# Fitting a helical minibinder to an MD-2-related protein

The surface covered by this binder is mostly loop, rich in prolines and other nonpolar residues, with a short strand, a piece of helix and several acidic side chains. It belongs to an MD-2-related lipid-recognition domain-containing protein from Drosophilinae, and the binder is a 63-residue miniprotein with two helices. All structures and binding outcomes here are computed, and would need experiments to confirm them.

Target sequence: MDHKVFIFAVSLLVAYLSCGEAPYLKMTNAVCKSYNKSWVVVHYCRLKAYSRAKTSLNINVTFVEPARNISVHFKTMKKANGYKPFLFDYTFDACEFMRRRNQPVAKIIWYMIRNVSTINHTCPYEGLQMLSDFHKVDIPVPLPSGDYLLMVDWLFDGKTQFATNVYFTFIEDLLPTSSKHRRGSKEFPVLRN

Starting binder sequence: DNEEQDKKLIKFLKTYLDKYQNKLFKLRFELRKSSSKRIKEKIKYIKKRMKMMKKFMFEIMKQ

Here is the predicted structure of the unmutated complex.
């Protein structure tokens, strides 16, 4: 059996299965802001499109001083008449989280980014912090179809220092959906691949 | 208030599990009428998603 033919056939099968009835999540914008440029300098905060189906998030910041006491406030917003709070609104000690993994919702996000980010050790954090080529989004929580904003505020010593906010669209195609959010062909784009 | 947020999240997940269970019942009924690989794959995917949600709910309740 020709290895090239086998590899090609397996690739086609994976593409075919990925085009099925799976949920669709696409990041559509990223907005980062520093509220204290003497401590946090934002160098890069952008999405990069590889194809219509694959978009990656890239963030590059510098912590000018060591950050020893970090908390995170994250919340989701769903677009209706403006963006309104929806489902998630949590604040947690990130340094404790890196030791104990004691926030189940934050664990979802961290497991997706730990291998493509500098968020891979206990506090303190200093110098260059990066999230590089993040595109493998796999969430265990179903969302109604719609447009969303994940707001993430980072607090050093109890004070908000910078924000990393990500806009995304989610299409659920396993349950009946509103016609307002129904996308065209289910064949593309392919989710999670 | 993380405890209040956890209660809202659990309620939301339970509602979706019910919706998925209803969809699963309908798909199983359709499969009995007409064998389809596409329907079998949908059933497999929904069962996987329900298992992931149940595990996540358990983690929230045990924290």
């Amino acid at each position: 059996m020709d290895h090239k033919v086998f590899i090609f056939a397996v690739s086609l099968l994976v593409a075919y299965l990925s085009c099925g009835e799976a949920p669709y999540l696409k990041m559509t914008n990223a907005v980062c802001k520093s509220y204290n440029k003497s401590w946090v300098v934002v160098h890069y905060c952008r999405l990069k499109a590889y194809s219509r189906a694959k978009t990656s998030l890239n963030i590059n910041v510098t912590f000018v001083e060591p950050a020893r006491n970090i908390s995170v406030h994250f919340k989701t917003m769903k677009k209706a008449n403006g963006y309104k709070p929806f489902l998630f609104d949590y604040t947690f000690d990130a340094c404790e989280f890196m030791r104990r993994r004691n926030q189940p919702v934050a664990k979802i996000i961290w497991y997706m980014i730990r291998n493509v980010s500098t968020i891979n050790h206990t506090c303190p954090y200093e110098g260059l912090q990066m999230l590089s080529d993040f595109h493998k989004v796999d969430i265990p929580v179903p969302l109604p179809s719609g447009d969303y904003l994940l707001m993430v505020d980072w607090l050093f010593d109890g004070k908000t220092q910078f924000a990393t906010n990500v806009y995304f669209t989610f299409i659920e195609d396993l349950l009946p959906t509103s016609s307002k959010h129904r996308r065209g062909s289910k064949e593309f784009p392919v989710l999670r691949n | 208030d993380n405890e209040e947020q956890d209660k809202k999240l659990i309620k939301f997940l339970k509602t979706y599990l019910d919706k998925y269970q209803n969809k699963l019942f309908k798909l199983r009924f359709e499969l009995r009428k007409s064998s389809s690989k596409r329907i079998k794959e949908k059933i497999k995917y929904i069962k996987k998603r329900m298992k992931m949600m149940k595990k996540f709910m358990f983690e929230i309740m045990k924290q």

Each design edits the working design, meaning the best binder so far, and is compared with it.

## Design 1

Problem: Y20, on the binder's first helix, rests against target L175. What does the smaller side chain of Y20V do?

Solution: The predicted effect is neutral, and the starting binder remains the working design. Valine still reaches target L175, which binder K23 now touches too, so the ring seems dispensable here.

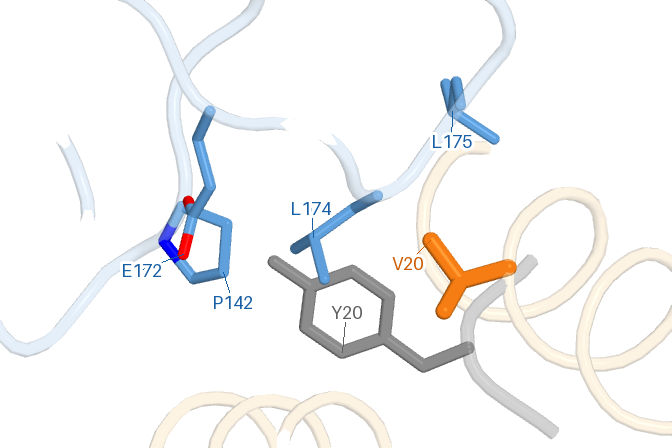
Y20V near target P142, E172, L174 and L175, with the old side chain gray, the new one orange and target residues blue. Only one of the repeated predictions is pictured each time, with dashes for its possible hydrogen bonds; the text counts only contacts that most of the models share.

## Design 2

Problem: Binder Q5 lies against target D89 and Y90, F12 against target F86, L87, P142 and P144, and M52 against target P140. How do Q5N, F12Y and M52R fare together?

Solution: This design is predicted to bind better and becomes the working design. On the first helix, N5 hydrogen bonds to the target backbone at L87 and D89, while Y12 stays against target F86 and L87 and bonds to the backbone of P142. On the second helix, R52 keeps target P140 and forms a salt bridge with D138. Adding polar bonds while retaining nonpolar contact probably helps, though no single edit can take the credit.

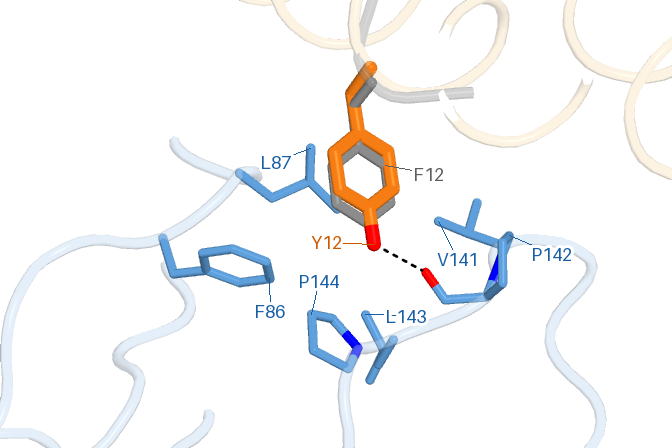
F12Y among target F86, L87 and V141 through P144.

## Design 3

Problem: Binder N2 touches target Y90 and hydrogen bonds to the backbone of T91. At the binder's other terminus, E59 and Q63 meet target P104. What follows from N2A, E59D and Q63E?

Solution: The result is expected to be a weaker binder and is set aside. D59 and E63 still meet target P104, but A2 only grazes target Y90, and binder D6 loses part of its hold on that ring. A loosened start to the first helix may contribute, although the edits are not separated.

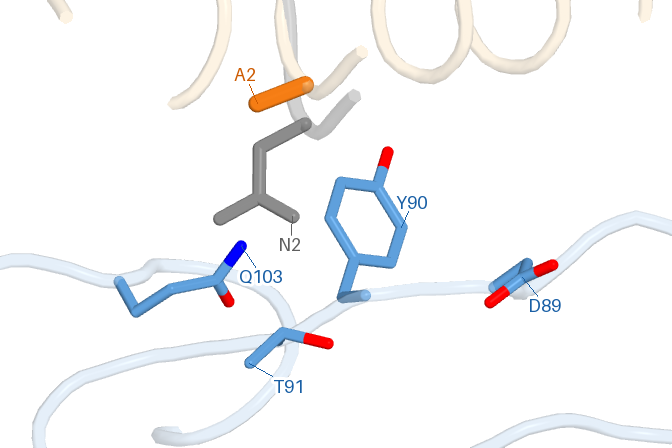
N2A beside target D89, Y90, T91 and Q103.

## Design 4

Problem: F56, on the binder's second helix, covers a nonpolar patch of target P104, V105, I108, P140 and V141. What happens when F56A removes the ring?

Solution: Predicted binding is about the same, and F56 stays. Alanine merely brushes target P140, while binder Y16 and Y20 gain hydrogen bonds to target E172 and D173. These might compensate, but the contacts do not clearly explain why so much packing can go.

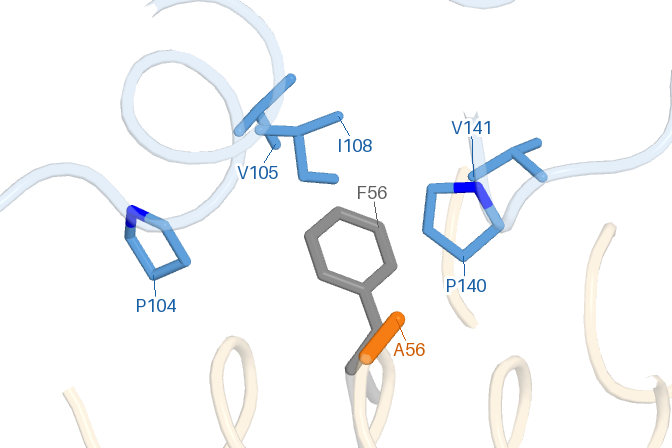
F56A facing target P104, V105, I108, P140 and V141.

## Design 5

Problem: E59, late in the binder's second helix, leans on target P104. Does reversing its charge with E59K matter?

Solution: The design is expected to bind much as before, and the edit is not kept. Lysine also leans on target P104, suggesting that this contact uses the side chain's carbons and is indifferent to its charge.

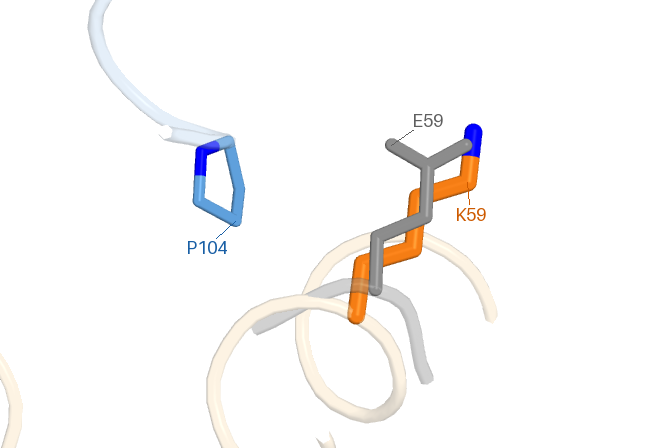
E59K next to target P104.

## Design 6

Problem: D6, early in the binder's first helix, sits against target Y90 and hydrogen bonds to it through both side chain and backbone. Does reversing its charge with D6K matter?

Solution: The predicted effect is negative, so D6 stays. Lysine hardly reaches target Y90. Aspartate can accept a hydrogen bond from a tyrosine hydroxyl, whereas the longer, positively charged lysine cannot, which likely accounts for the loss.

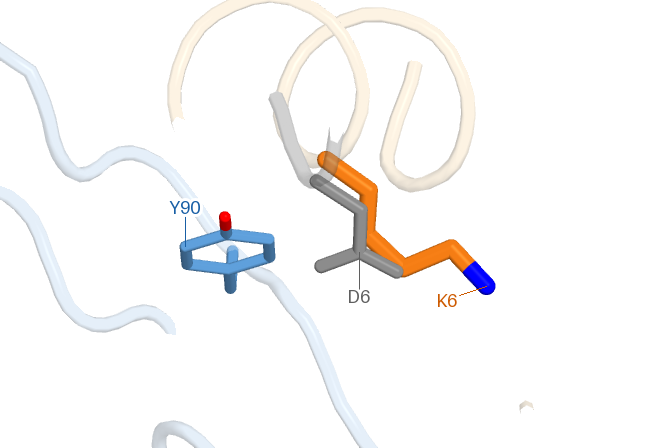
D6K next to target Y90.

## Design 7

Problem: K42, on the binder's second helix, touches target L174. What does the aromatic ring of K42Y bring?

Solution: No real change in binding is predicted, and K42 remains. The binder shifts, and tyrosine meets target L175 instead. Exchanging one leucine for its neighbor appears to be an even trade.

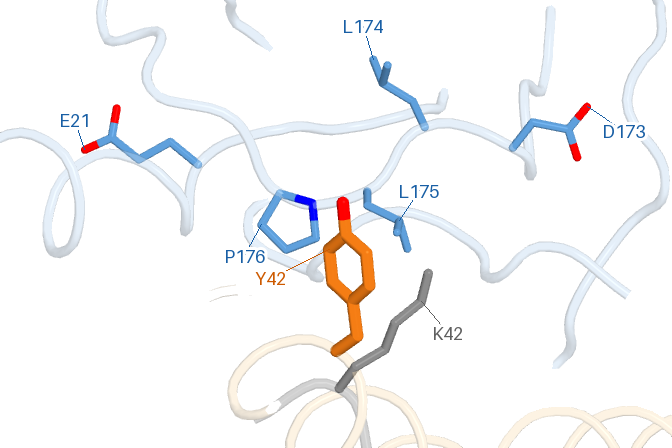
K42Y near target E21 and D173 through P176.

## Design 8

Problem: Binder D6 bonds to target Y90, Y16 rests on target P142, and Q63 touches target P104. What is the effect of D6N, Y16Q and Q63A?

Solution: The design is predicted to bind about equally well and is not adopted. Although the binder moves, each new residue keeps its predecessor's partner. N6 preserves the hydrogen bonds to target Y90, suggesting that a short acceptor matters more here than negative charge.

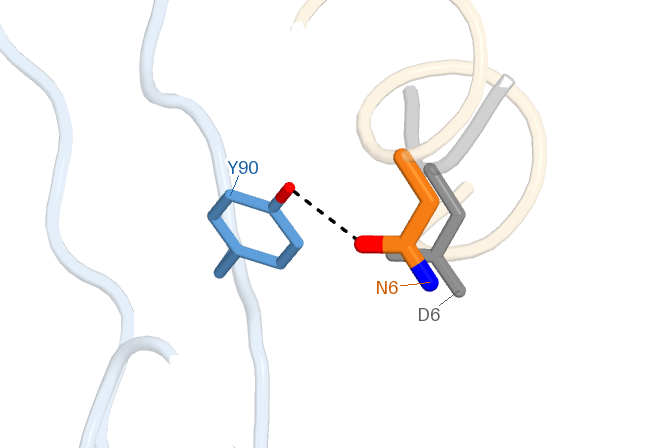
D6N beside target Y90.

## Design 9

Problem: Binder Y12 contacts target F86, L87, V141 and the P142 backbone. Binder K48 has no lasting partner, and R52 engages target D138 and P140. How do Y12H, K48Y and R52F fare?

Solution: Their predicted effect is neutral, and none is carried forward. In a shifted pose, H12 keeps target L87 and the bond to P142, while Y48 remains unengaged. F52 gives up the salt bridge but adds target I108, so new nonpolar contact may offset the losses.

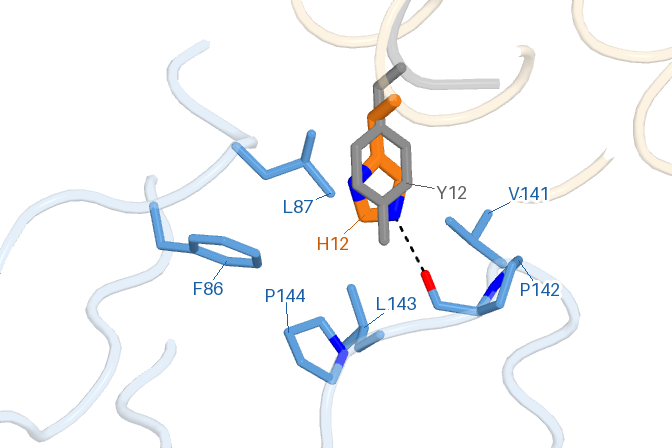
Y12H among target F86, L87 and V141 through P144.

## Design 10

Problem: Binder Y12 nestles against target F86, L87 and V141 while bonding to the P142 backbone. What does the larger ring of Y12W do?

Solution: Expected binding is neither stronger nor weaker, so Y12 stays. Tryptophan trades target V141 for P144 and F188 and keeps the backbone bond. Tyrosine, histidine and tryptophan can all donate a hydrogen bond, which may be why each is tolerated.

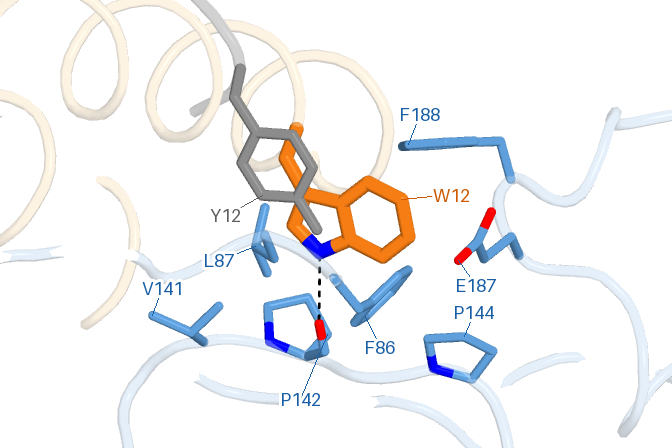
Y12W with target F86, L87, V141, P142, P144 and F188.

## Design 11

Problem: Binder N2 engages target Y90 and T91, Y16 rests on target P142, and K23 grazes target L174. What comes of N2F, Y16R and K23H?

Solution: Predicted binding holds level, and the working design is unchanged. The binder shifts and F2 loses steady contact, but R16 forms a salt bridge with target E172 and H23 bonds to the target backbone at L174. Gains farther along the first helix may balance losses at its start.

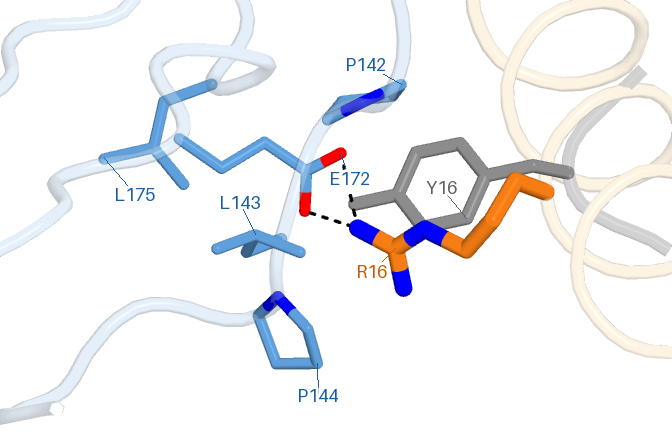
Y16R near target P142, L143, P144, E172 and L175.

## Design 12

Problem: Y45, on the binder's second helix, lies against target P23 and L174. What happens when Y45R exchanges the ring for a positive charge?

Solution: This is expected to be a stronger binder, and it becomes the working design. Arginine retains target L174, hydrogen bonds to the backbone of E21 and forms a salt bridge with D173. Its long stem and charged tip probably suit a site where leucine adjoins acidic residues. Binder Y16, Y20 and K23 gain contacts as well.

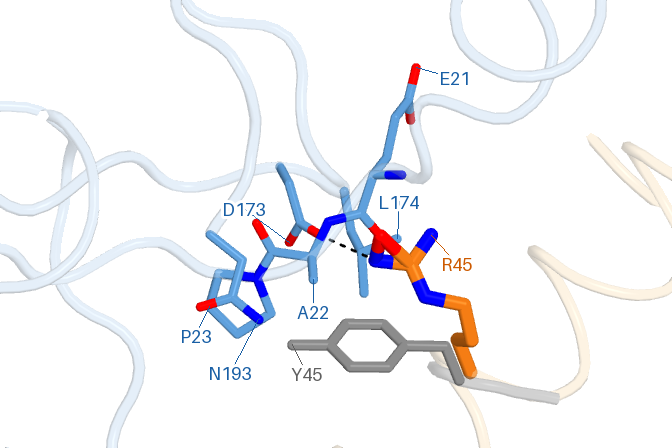
Y45R among target E21, A22, P23, D173 and L174.

## Design 13

Problem: Binder K23 now touches target L175, K42 meets target L174, and I60 skims target P104. What do K23D, K42H and I60L change?

Solution: The design is predicted to bind similarly and is not kept. D23 and H42 both touch target L175, and L60 settles against target P104. Binder Y16 and K19 lose target L175, so contact seems simply to be redistributed.

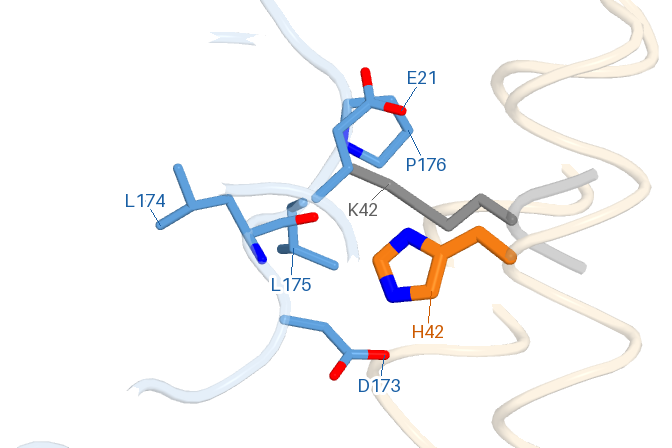
K42H near target E21 and D173 through P176.

## Design 14

Problem: Binder R49 forms salt bridges with target E172 and D173 and touches P23 and L174, while binder K26 and K48 lack steady partners. How do K26R, K48H and R49M fare?

Solution: The predicted effect is neutral, leaving the working design as it is. M49 lies against target P140, V141, P142 and L174, perhaps replacing the salt bridges with nonpolar packing. H48 stays free, and R26 comes near the like charge of target R182.

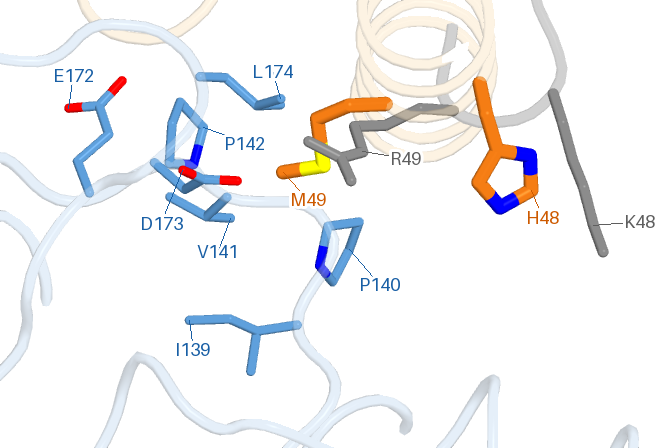
R49M and K48H with target I139 through P142 and E172 through L174.

## Design 15

Problem: Binder D6 bonds to target Y90, Y16 contacts target P142, E172 and L175, and R45 engages target E21, D173 and L174. What follows from D6G, Y16R and R45Y?

Solution: This design is predicted to bind worse and is dropped. The pose moves, G6 keeps only a backbone bond to target Y90, and several first-helix residues leave target L175. R16 pairs with target E172, but Y45 lacks arginine's polar bonds. Undoing Y45R probably contributes, though the other edits may share the cost.

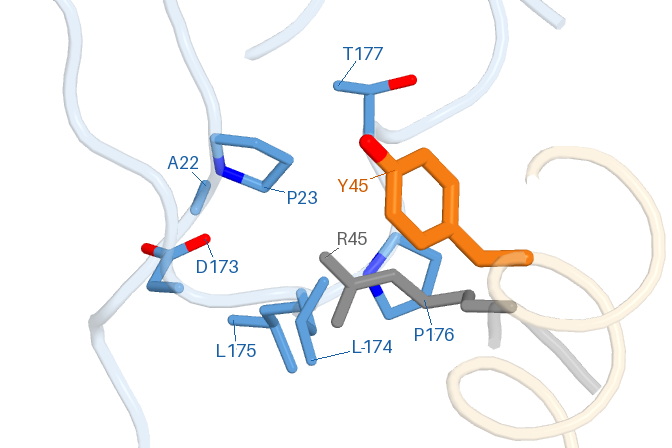
R45Y beside target A22, P23 and D173 through T177.

## Design 16

Problem: Binder N5 hydrogen bonds with target D89 and Y90, R45 bonds to target E21 and D173, and Q63 touches target P104. What is the effect of N5F, R45N and Q63R?

Solution: A weaker binder is expected, and the edits are discarded. F5 finds target F88, Y90, V105 and L191 but makes no hydrogen bonds, N45 only touches target E21, and R63 adds target Q103. The lost polar bonds plausibly outweigh the added packing, with no one edit isolated.

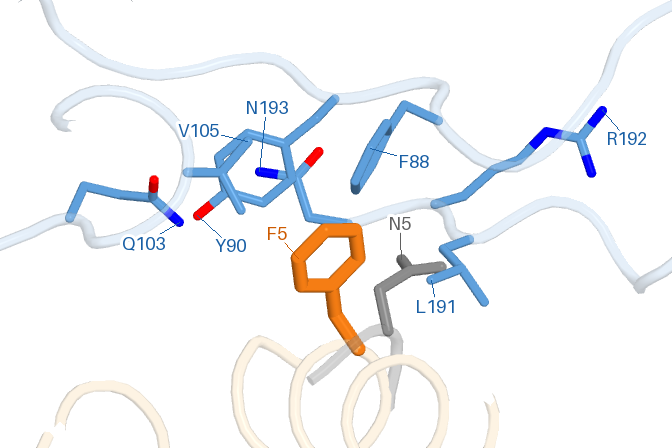
N5F, with the old binder laid onto the new pose, near target F88, Y90, V105 and L191.

## What this target wants

The best design overall is design 12, which carries Q5N, F12Y, Y45R and M52R and is predicted to bind better than the start.

Final binder sequence: DNEENDKKLIKYLKTYLDKYQNKLFKLRFELRKSSSKRIKEKIKRIKKRMKRMKKFMFEIMKQ

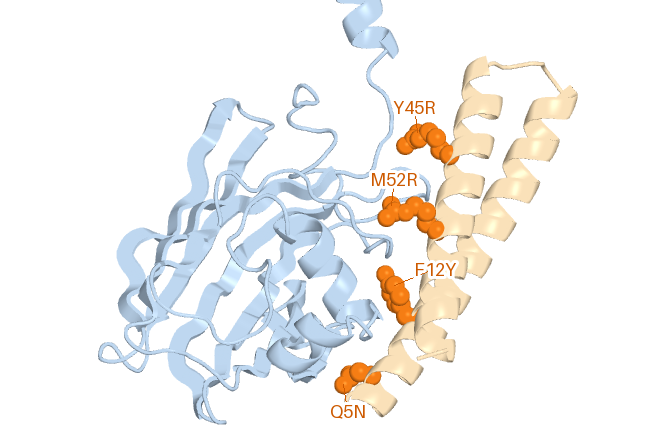
The final complex, with the target pale blue, the binder pale orange and side chains that differ from the start as orange spheres.

The predictions favor side chains that combine packing with a well-placed polar bond. The clearest case is arginine at binder position 45, reaching target E21 and D173. Along the target strand around Y90, they favor short polar residues: asparagine at position 5 and aspartate or asparagine at 6. Position 12 suits a ring that can donate a hydrogen bond to the target P142 backbone, and arginine at 52 complements target D138, although the gains at 5, 12 and 52 are seen only together.

Binder L9, L13 and M53 supply nonpolar contact but are untested, while positions 20, 42, 56 and 59 each tolerate a lone edit. The predictions argue against lysine at 6 and, less directly, against combinations that strip polar bonds from position 45 or the start of the first helix without gaining others.